# Nanobody variants against cytochrome c oxidase assembly factor 5

The starting design is a nanobody (VHH) modelled against cytochrome c oxidase assembly factor 5 from Mucoromycota, lying across a helical surface and a short loop.

Target: MPSSCKEIRQELIDCMLKSKCVLKGNTIKECFQSEHKDDVPEECHSIRKSFAECRRGMIDPRMRFRGNKTQ

Starting design: QVQLVESGGGVVQPGRSLRLSCAASGFTSGYYLNGWYRQAPGKQRELVASIISGVDATNYADSVKGRFTISRDNSKNTMYLQMNSLKPEDTAVYYCARLNVFGSSSAEGAPYWGQGTQVTVSS

The predicted pose of the binder on its target:
């Protein structure tokens, strides 16, 4: 896994571990369900999106071949 | 085999203090929510206080804020609940619990529970 995706993943973990949702006894995965949206800071949602984009570029070789970010 | 053992419960008068301890053993390294829950007769079990391993983030139920303090001693793998200014409404069985925050389903994300320690606050 490229170091940028690993760094983004760690940023997501750090964000979620401080969230109200996790502190109320939910797993990180449960906290991304819509019922918990208000207990997860918008920053964590933004980091999650960035992580998903990073992983998409890693899994899809066509993104590497084009020399561009995911379109 | 994982184990959580509570201690420190008892019968006390209103306004007094108790300190609960939860000794943990057999857990692998990882990110765990460490929580104290309580269950009074006829009521649902409720989260009282929680702390995440490796960070200093804490959470408290509104009914105990300012009176209860959760803490950990990593060297002893022990969690504590300092309960001050106890009220009759705090009477319950207190359970410590650990949840792996990376669990992916209700079975994997279910907390591990201790056996409970009784706290009774009465005159």

Numbering is sequential along each chain and follows no antibody scheme. In CDR1, Tyr31 rests on target Ile13 and Leu17, and Leu33 on target Leu23 and Gly25. From CDR2, Ile52, Ala57 and Asn59 surround target Leu23 while Ser50 hydrogen-bonds to its backbone. Framework Leu47 meets target Lys24. In CDR3, Leu99 covers the target loop, and Val101 and Phe102 converge on target Ile28.

All structures and outcomes come from computational prediction of the interface, with nothing measured in a laboratory. Each round mutates the reference, the best binder so far, and is compared with it.

## Round 1: Ser104→Thr

Ser104→Thr in CDR3 is predicted to be tolerated. Serine only grazes target Lys29, whereas threonine makes a backbone hydrogen bond with it. The bond brings no evident benefit, and the reference keeps serine.

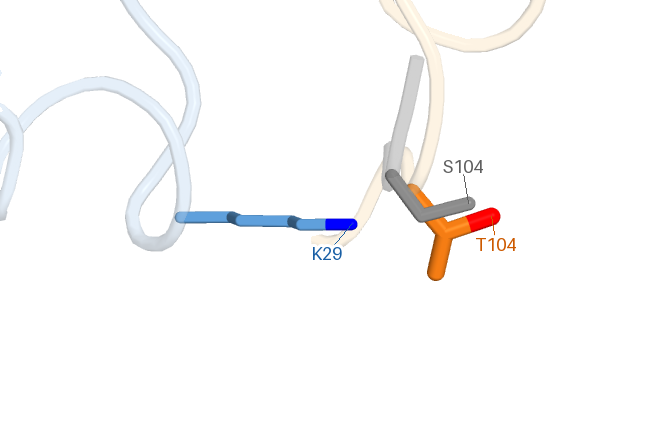
Ser104→Thr beside target Lys29, with the old side chain gray, the new one orange and the target blue. Throughout, dashed lines are the polar contacts of just the one model drawn; the discussion ignores those that don't recur across predictions.

## Round 2: Ile52→Trp

Predicted affinity is lower with Ile52→Trp in CDR2. Isoleucine lies against target Leu17 and Leu23, but the tryptophan variant cannot be placed reliably. Its indole may be too large for this space, and it is not kept.

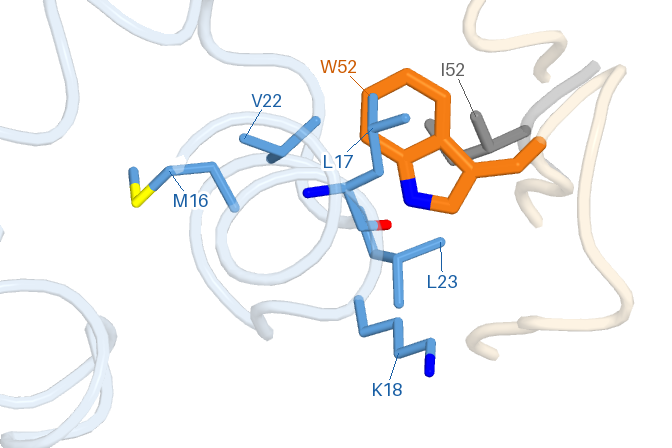
Ile52→Trp overlaid on the reference pose, with target Met16, Leu17, Lys18, Val22 and Leu23.

## Round 3: Ile52→Ala

Ile52→Ala is predicted to be advantageous. Alanine retains target Leu17 and gives up Leu23. Elsewhere, binder Tyr31 gains a hydrogen bond to target Gln10, binder Ser106 gains a backbone hydrogen bond to target Glu30, and binder Val101 trades target Val22 for Leu17. A smaller residue may let the neighbouring loops settle more favorably. Ala52 enters the reference.

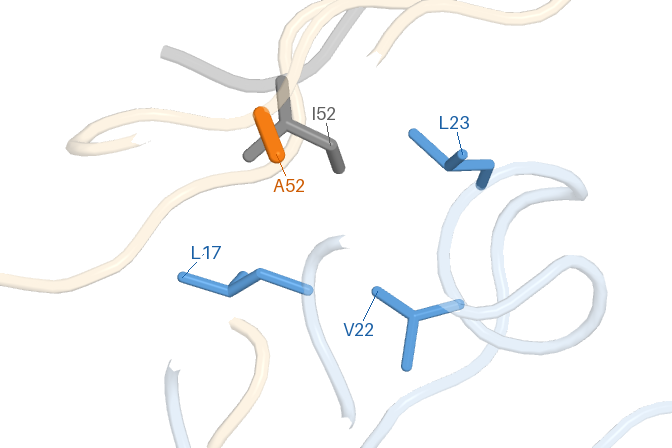
Ile52→Ala with target Leu17, Val22 and Leu23.

## Round 4: Val55→Ile

The predicted effect of Val55→Ile in CDR2 is neutral. Both side chains touch target Leu17 and Lys18, so the extra carbon finds no new partner. Hydrogen bonds from binder Gly103 and Ser106 to target Thr27 and Glu30, respectively, disappear at no apparent net cost. Valine stays.

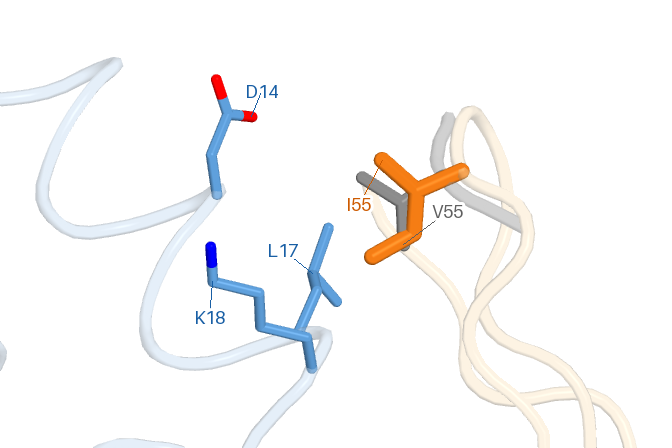
Val55→Ile near target Asp14, Leu17 and Lys18.

## Round 5: Leu99→Val

Leu99→Val in CDR3 has a negative predicted effect. In the reference, leucine spans target Gly25, Asn26 and Thr27; valine only brushes Gly25, probably because it is too short. Binder Leu33 and Val101 pick up target Val22, while binder Ser106 loses its bonds to target Glu30. Leucine is retained.

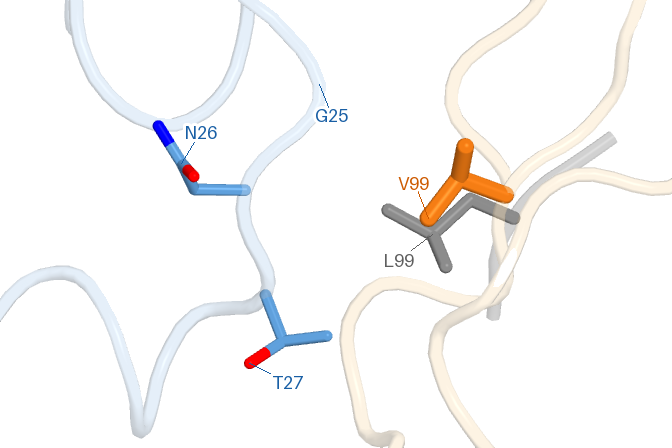
Leu99→Val facing target Gly25, Asn26 and Thr27.

## Round 6: Ser50→Tyr

Ser50→Tyr in CDR2 is predicted to be severely damaging. Serine's hydroxyl bonds to the backbone of target Leu23, and with tyrosine no dependable binding geometry emerges. A ring probably cannot fit so near the target's main chain. The reference is unchanged.

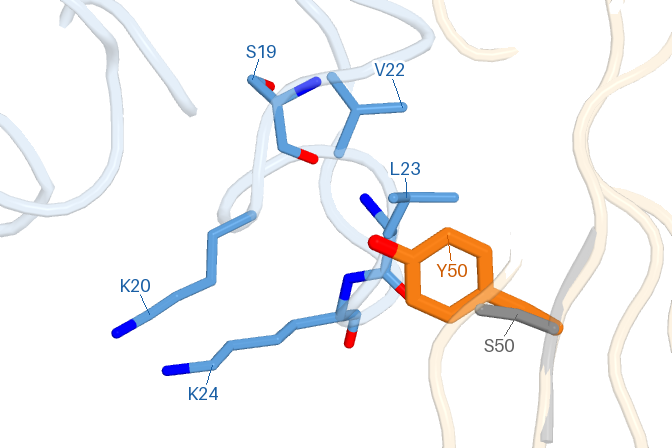
Ser50→Tyr overlaid on the reference pose, with target Ser19, Lys20, Val22, Leu23 and Lys24.

## Round 7: Leu33→Phe

With Leu33→Phe in CDR1, predicted affinity is higher. In the reference, leucine reaches only target Leu23, while phenylalanine extends over Leu23, Lys24 and Gly25. A flat ring plausibly suits the backbone that glycine leaves exposed. The gain comes although binder Ala57 leaves target Leu23 and binder Gly103 and Ser106 lose hydrogen bonding. Phe33 is carried forward.

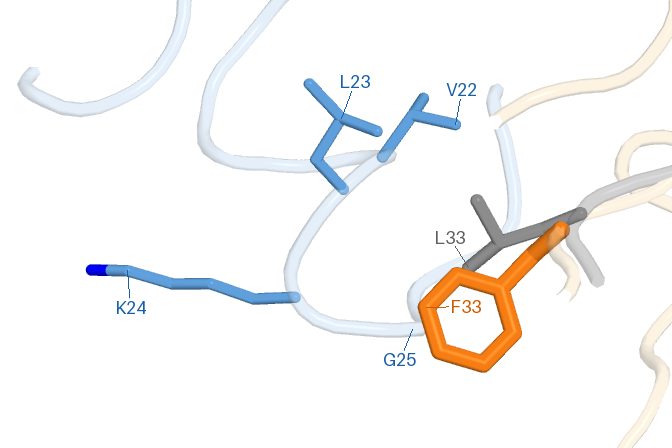
Leu33→Phe with target Val22, Leu23, Lys24 and Gly25.

## Round 8: Tyr31→Gln

The predicted effect of Tyr31→Gln in CDR1 is strongly negative. Tyrosine hydrogen-bonds to target Gln10 and leans on Ile13 and Leu17, whereas glutamine keeps only Leu17. A flexible amide seems a poor substitute for a ring that covers a hydrophobic helix face and positions a hydroxyl at its edge. Tyrosine remains.

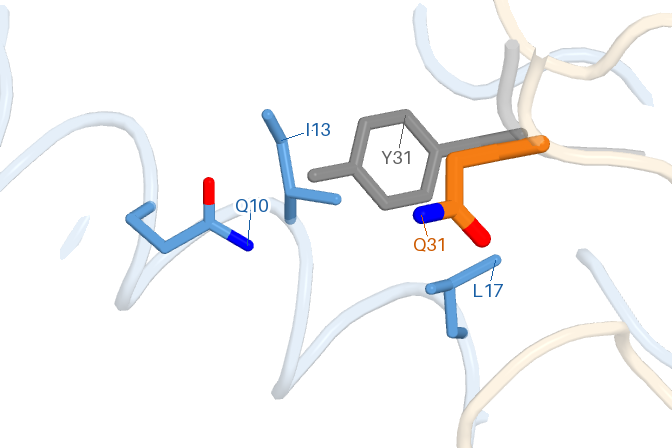
Tyr31→Gln beside target Gln10, Ile13 and Leu17.

## Round 9: Phe33→Ser

Phe33→Ser is predicted to be damaging. Serine finds a hydrogen bond to the backbone of target Val22 but surrenders the ring's contacts with Leu23, Lys24 and Gly25. That surface appears to be worth more than the bond, and the mutation is dropped.

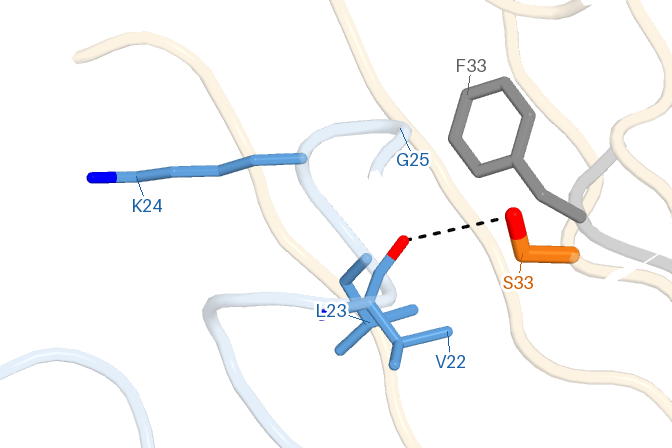
Phe33→Ser with target Val22, Leu23, Lys24 and Gly25.

## Round 10: Phe102→Leu

Phe102→Leu in CDR3 has a positive predicted effect. Leucine stays on target Ile13 but loses Ile28. Binder Val101 shifts from target Leu17 back to Val22, and binder Ser104 gains a backbone hydrogen bond to target Lys29. The smaller hydrophobe may help CDR3 seat as a whole, although the contacts single out no cause. Leu102 joins the reference.

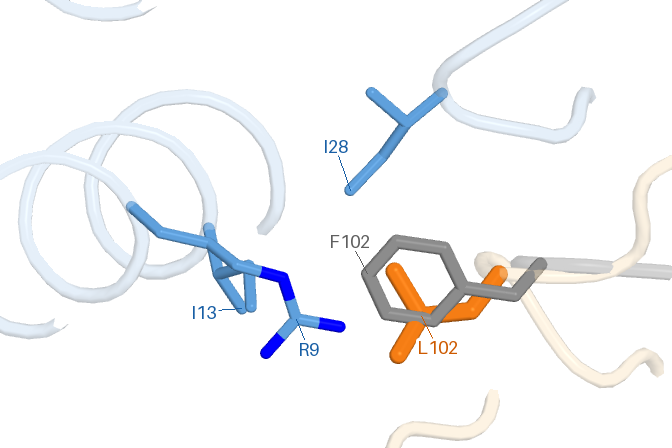
Phe102→Leu among target Arg9, Ile13 and Ile28.

## Round 11: Leu99→Asp

Leu99→Asp lowers predicted affinity. Leucine's coverage of the target loop shrinks to a glancing contact with Thr27. Binder Ser104 loses its bond to target Lys29, while binder Val101 regains target Leu17. Aspartate probably offers too little nonpolar surface, and its charge is costly to bury. Leucine stays.

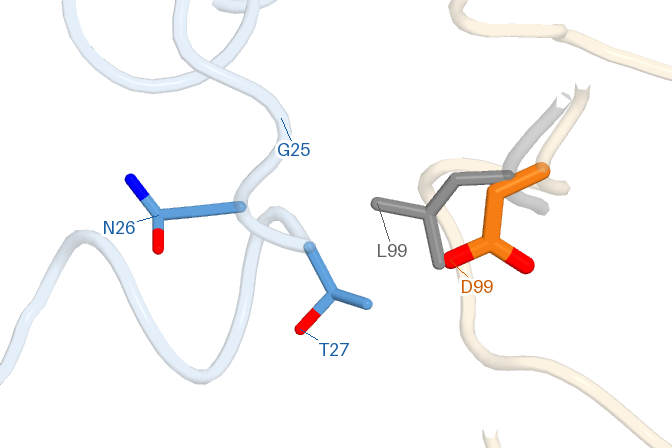
Leu99→Asp facing target Gly25, Asn26 and Thr27.

## Round 12: Ser50→Phe

Predicted affinity is far lower for Ser50→Phe. Serine both nestles against target Leu23 and bonds to its backbone; the variant has no trustworthy docked position. Phenylalanine cannot make that bond, and the similar result with tyrosine suggests that bulk is a shared problem. Serine is kept.

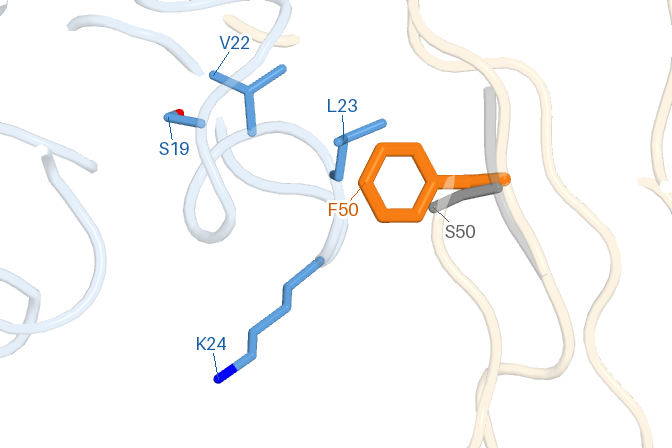
Ser50→Phe overlaid on the reference pose, with target Ser19, Val22, Leu23 and Lys24.

## Round 13: Ile51→Leu

Ile51→Leu in CDR2 leaves predicted affinity essentially unchanged. Either isomer makes only marginal contact with target Leu23, consistent with a position that contributes little directly. The reference keeps isoleucine.

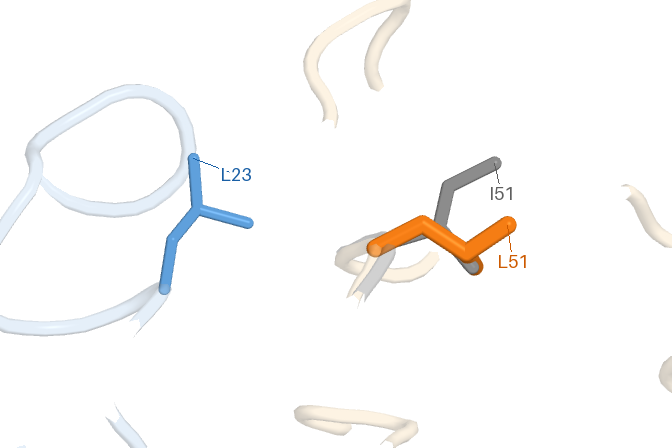
Ile51→Leu near target Leu23.

## Round 14: Phe33→Arg

For Phe33→Arg, the predicted effect is negative. Arginine lies along target Val22, Leu23 and Gly25 and bonds to the Leu23 backbone, but loses Lys24. Binder Val101 also adds target Leu17. These contacts alone do not explain the decline; placing a positive charge near target Lys24 may be unfavorable. Phenylalanine stays.

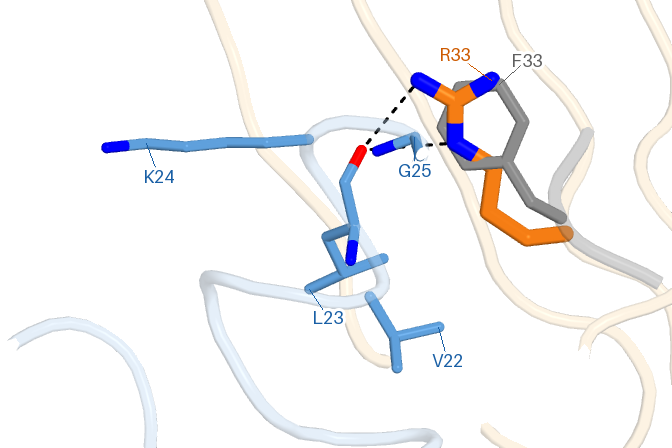
Phe33→Arg with target Val22, Leu23, Lys24 and Gly25.

## Round 15: Leu99→Pro

Leu99→Pro is predicted to be highly damaging. Leucine covers target Gly25 to Thr27, whereas proline leaves the arrangement of the complex uncertain. Proline restricts the backbone and lacks an amide hydrogen, so it may distort CDR3 as well as shorten its reach. It is not adopted.

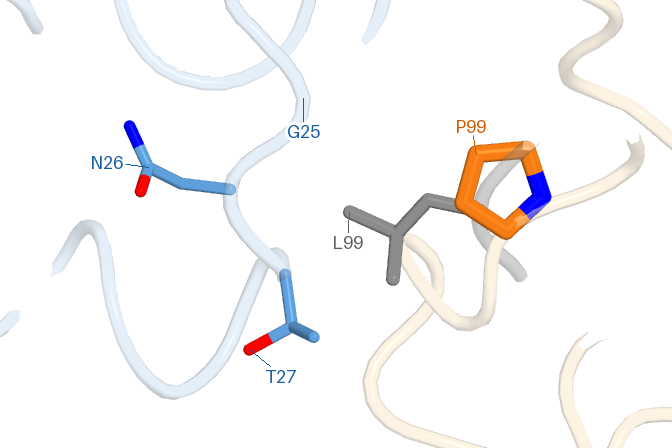
Leu99→Pro overlaid on the reference pose, with target Gly25, Asn26 and Thr27.

## Round 16: Phe33→Ser

Phe33→Ser, now on the reference carrying Leu102, again gives lower predicted affinity. As before, a hydrogen bond to the backbone of target Val22 replaces the ring's contacts with Leu23, Lys24 and Gly25. An added contact between binder Val101 and target Leu17 does not make up the difference, and Phe33 remains.

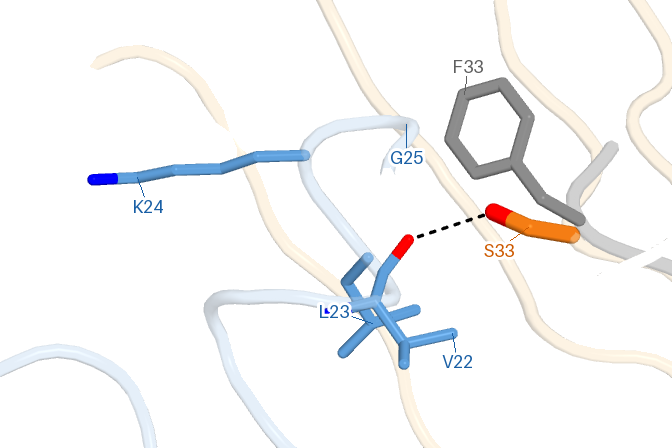
Phe33→Ser beside target Val22, Leu23, Lys24 and Gly25.

## Round 17: Val101→Tyr

Val101→Tyr in CDR3 has a large negative predicted effect. Valine fits against target Val22 and Ile28, and its backbone hydrogen-bonds to that of Ile28. No convincing placement is found with tyrosine, whose bulk may force the main chains apart. Valine is retained.

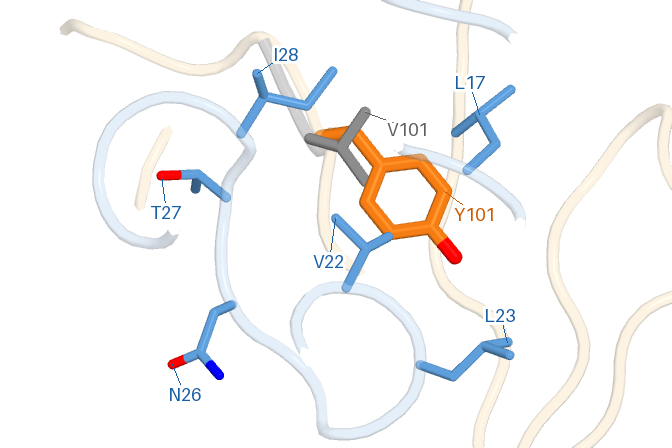
Val101→Tyr overlaid on the reference pose, with target Leu17, Val22, Leu23, Asn26, Thr27 and Ile28.

## The final design

The best variant in the series combines Ile52→Ala, Leu33→Phe and Phe102→Leu. Its predicted affinity is far higher than that of the starting design, and its interface is modelled with moderate confidence.

Final design: QVQLVESGGGVVQPGRSLRLSCAASGFTSGYYFNGWYRQAPGKQRELVASIASGVDATNYADSVKGRFTISRDNSKNTMYLQMNSLKPEDTAVYYCARLNVLGSSSAEGAPYWGQGTQVTVSS

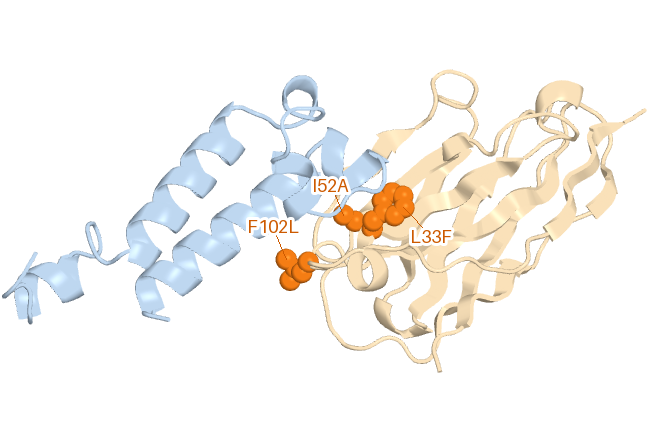
The whole final complex, with the target pale blue, the binder pale orange and the mutated side chains Phe33, Ala52 and Leu102 as orange spheres.

## What this target wants from a binder

The predictions favor nonpolar coverage of target Ile13, Leu17, Val22, Leu23 and Ile28, and of the loop from Gly25 to Thr27. On the binder, that means tyrosine at 31 for its ring and hydroxyl, phenylalanine at 33 for breadth, and leucine at 99 to span the loop. Compact residues are preferred where the binder bonds to the target backbone, namely serine at 50 and valine at 101. Smaller hydrophobes also do better at 52 (alanine) and 102 (leucine).

Conservative changes at binder positions 51, 55 and 104 make little predicted difference. The predictions argue against large aromatics at 50, 52 and 101, glutamine at 31, and valine, aspartate or proline at 99. They also disfavor serine or arginine at 33, where a new hydrogen bond does not appear to repay the loss of the ring.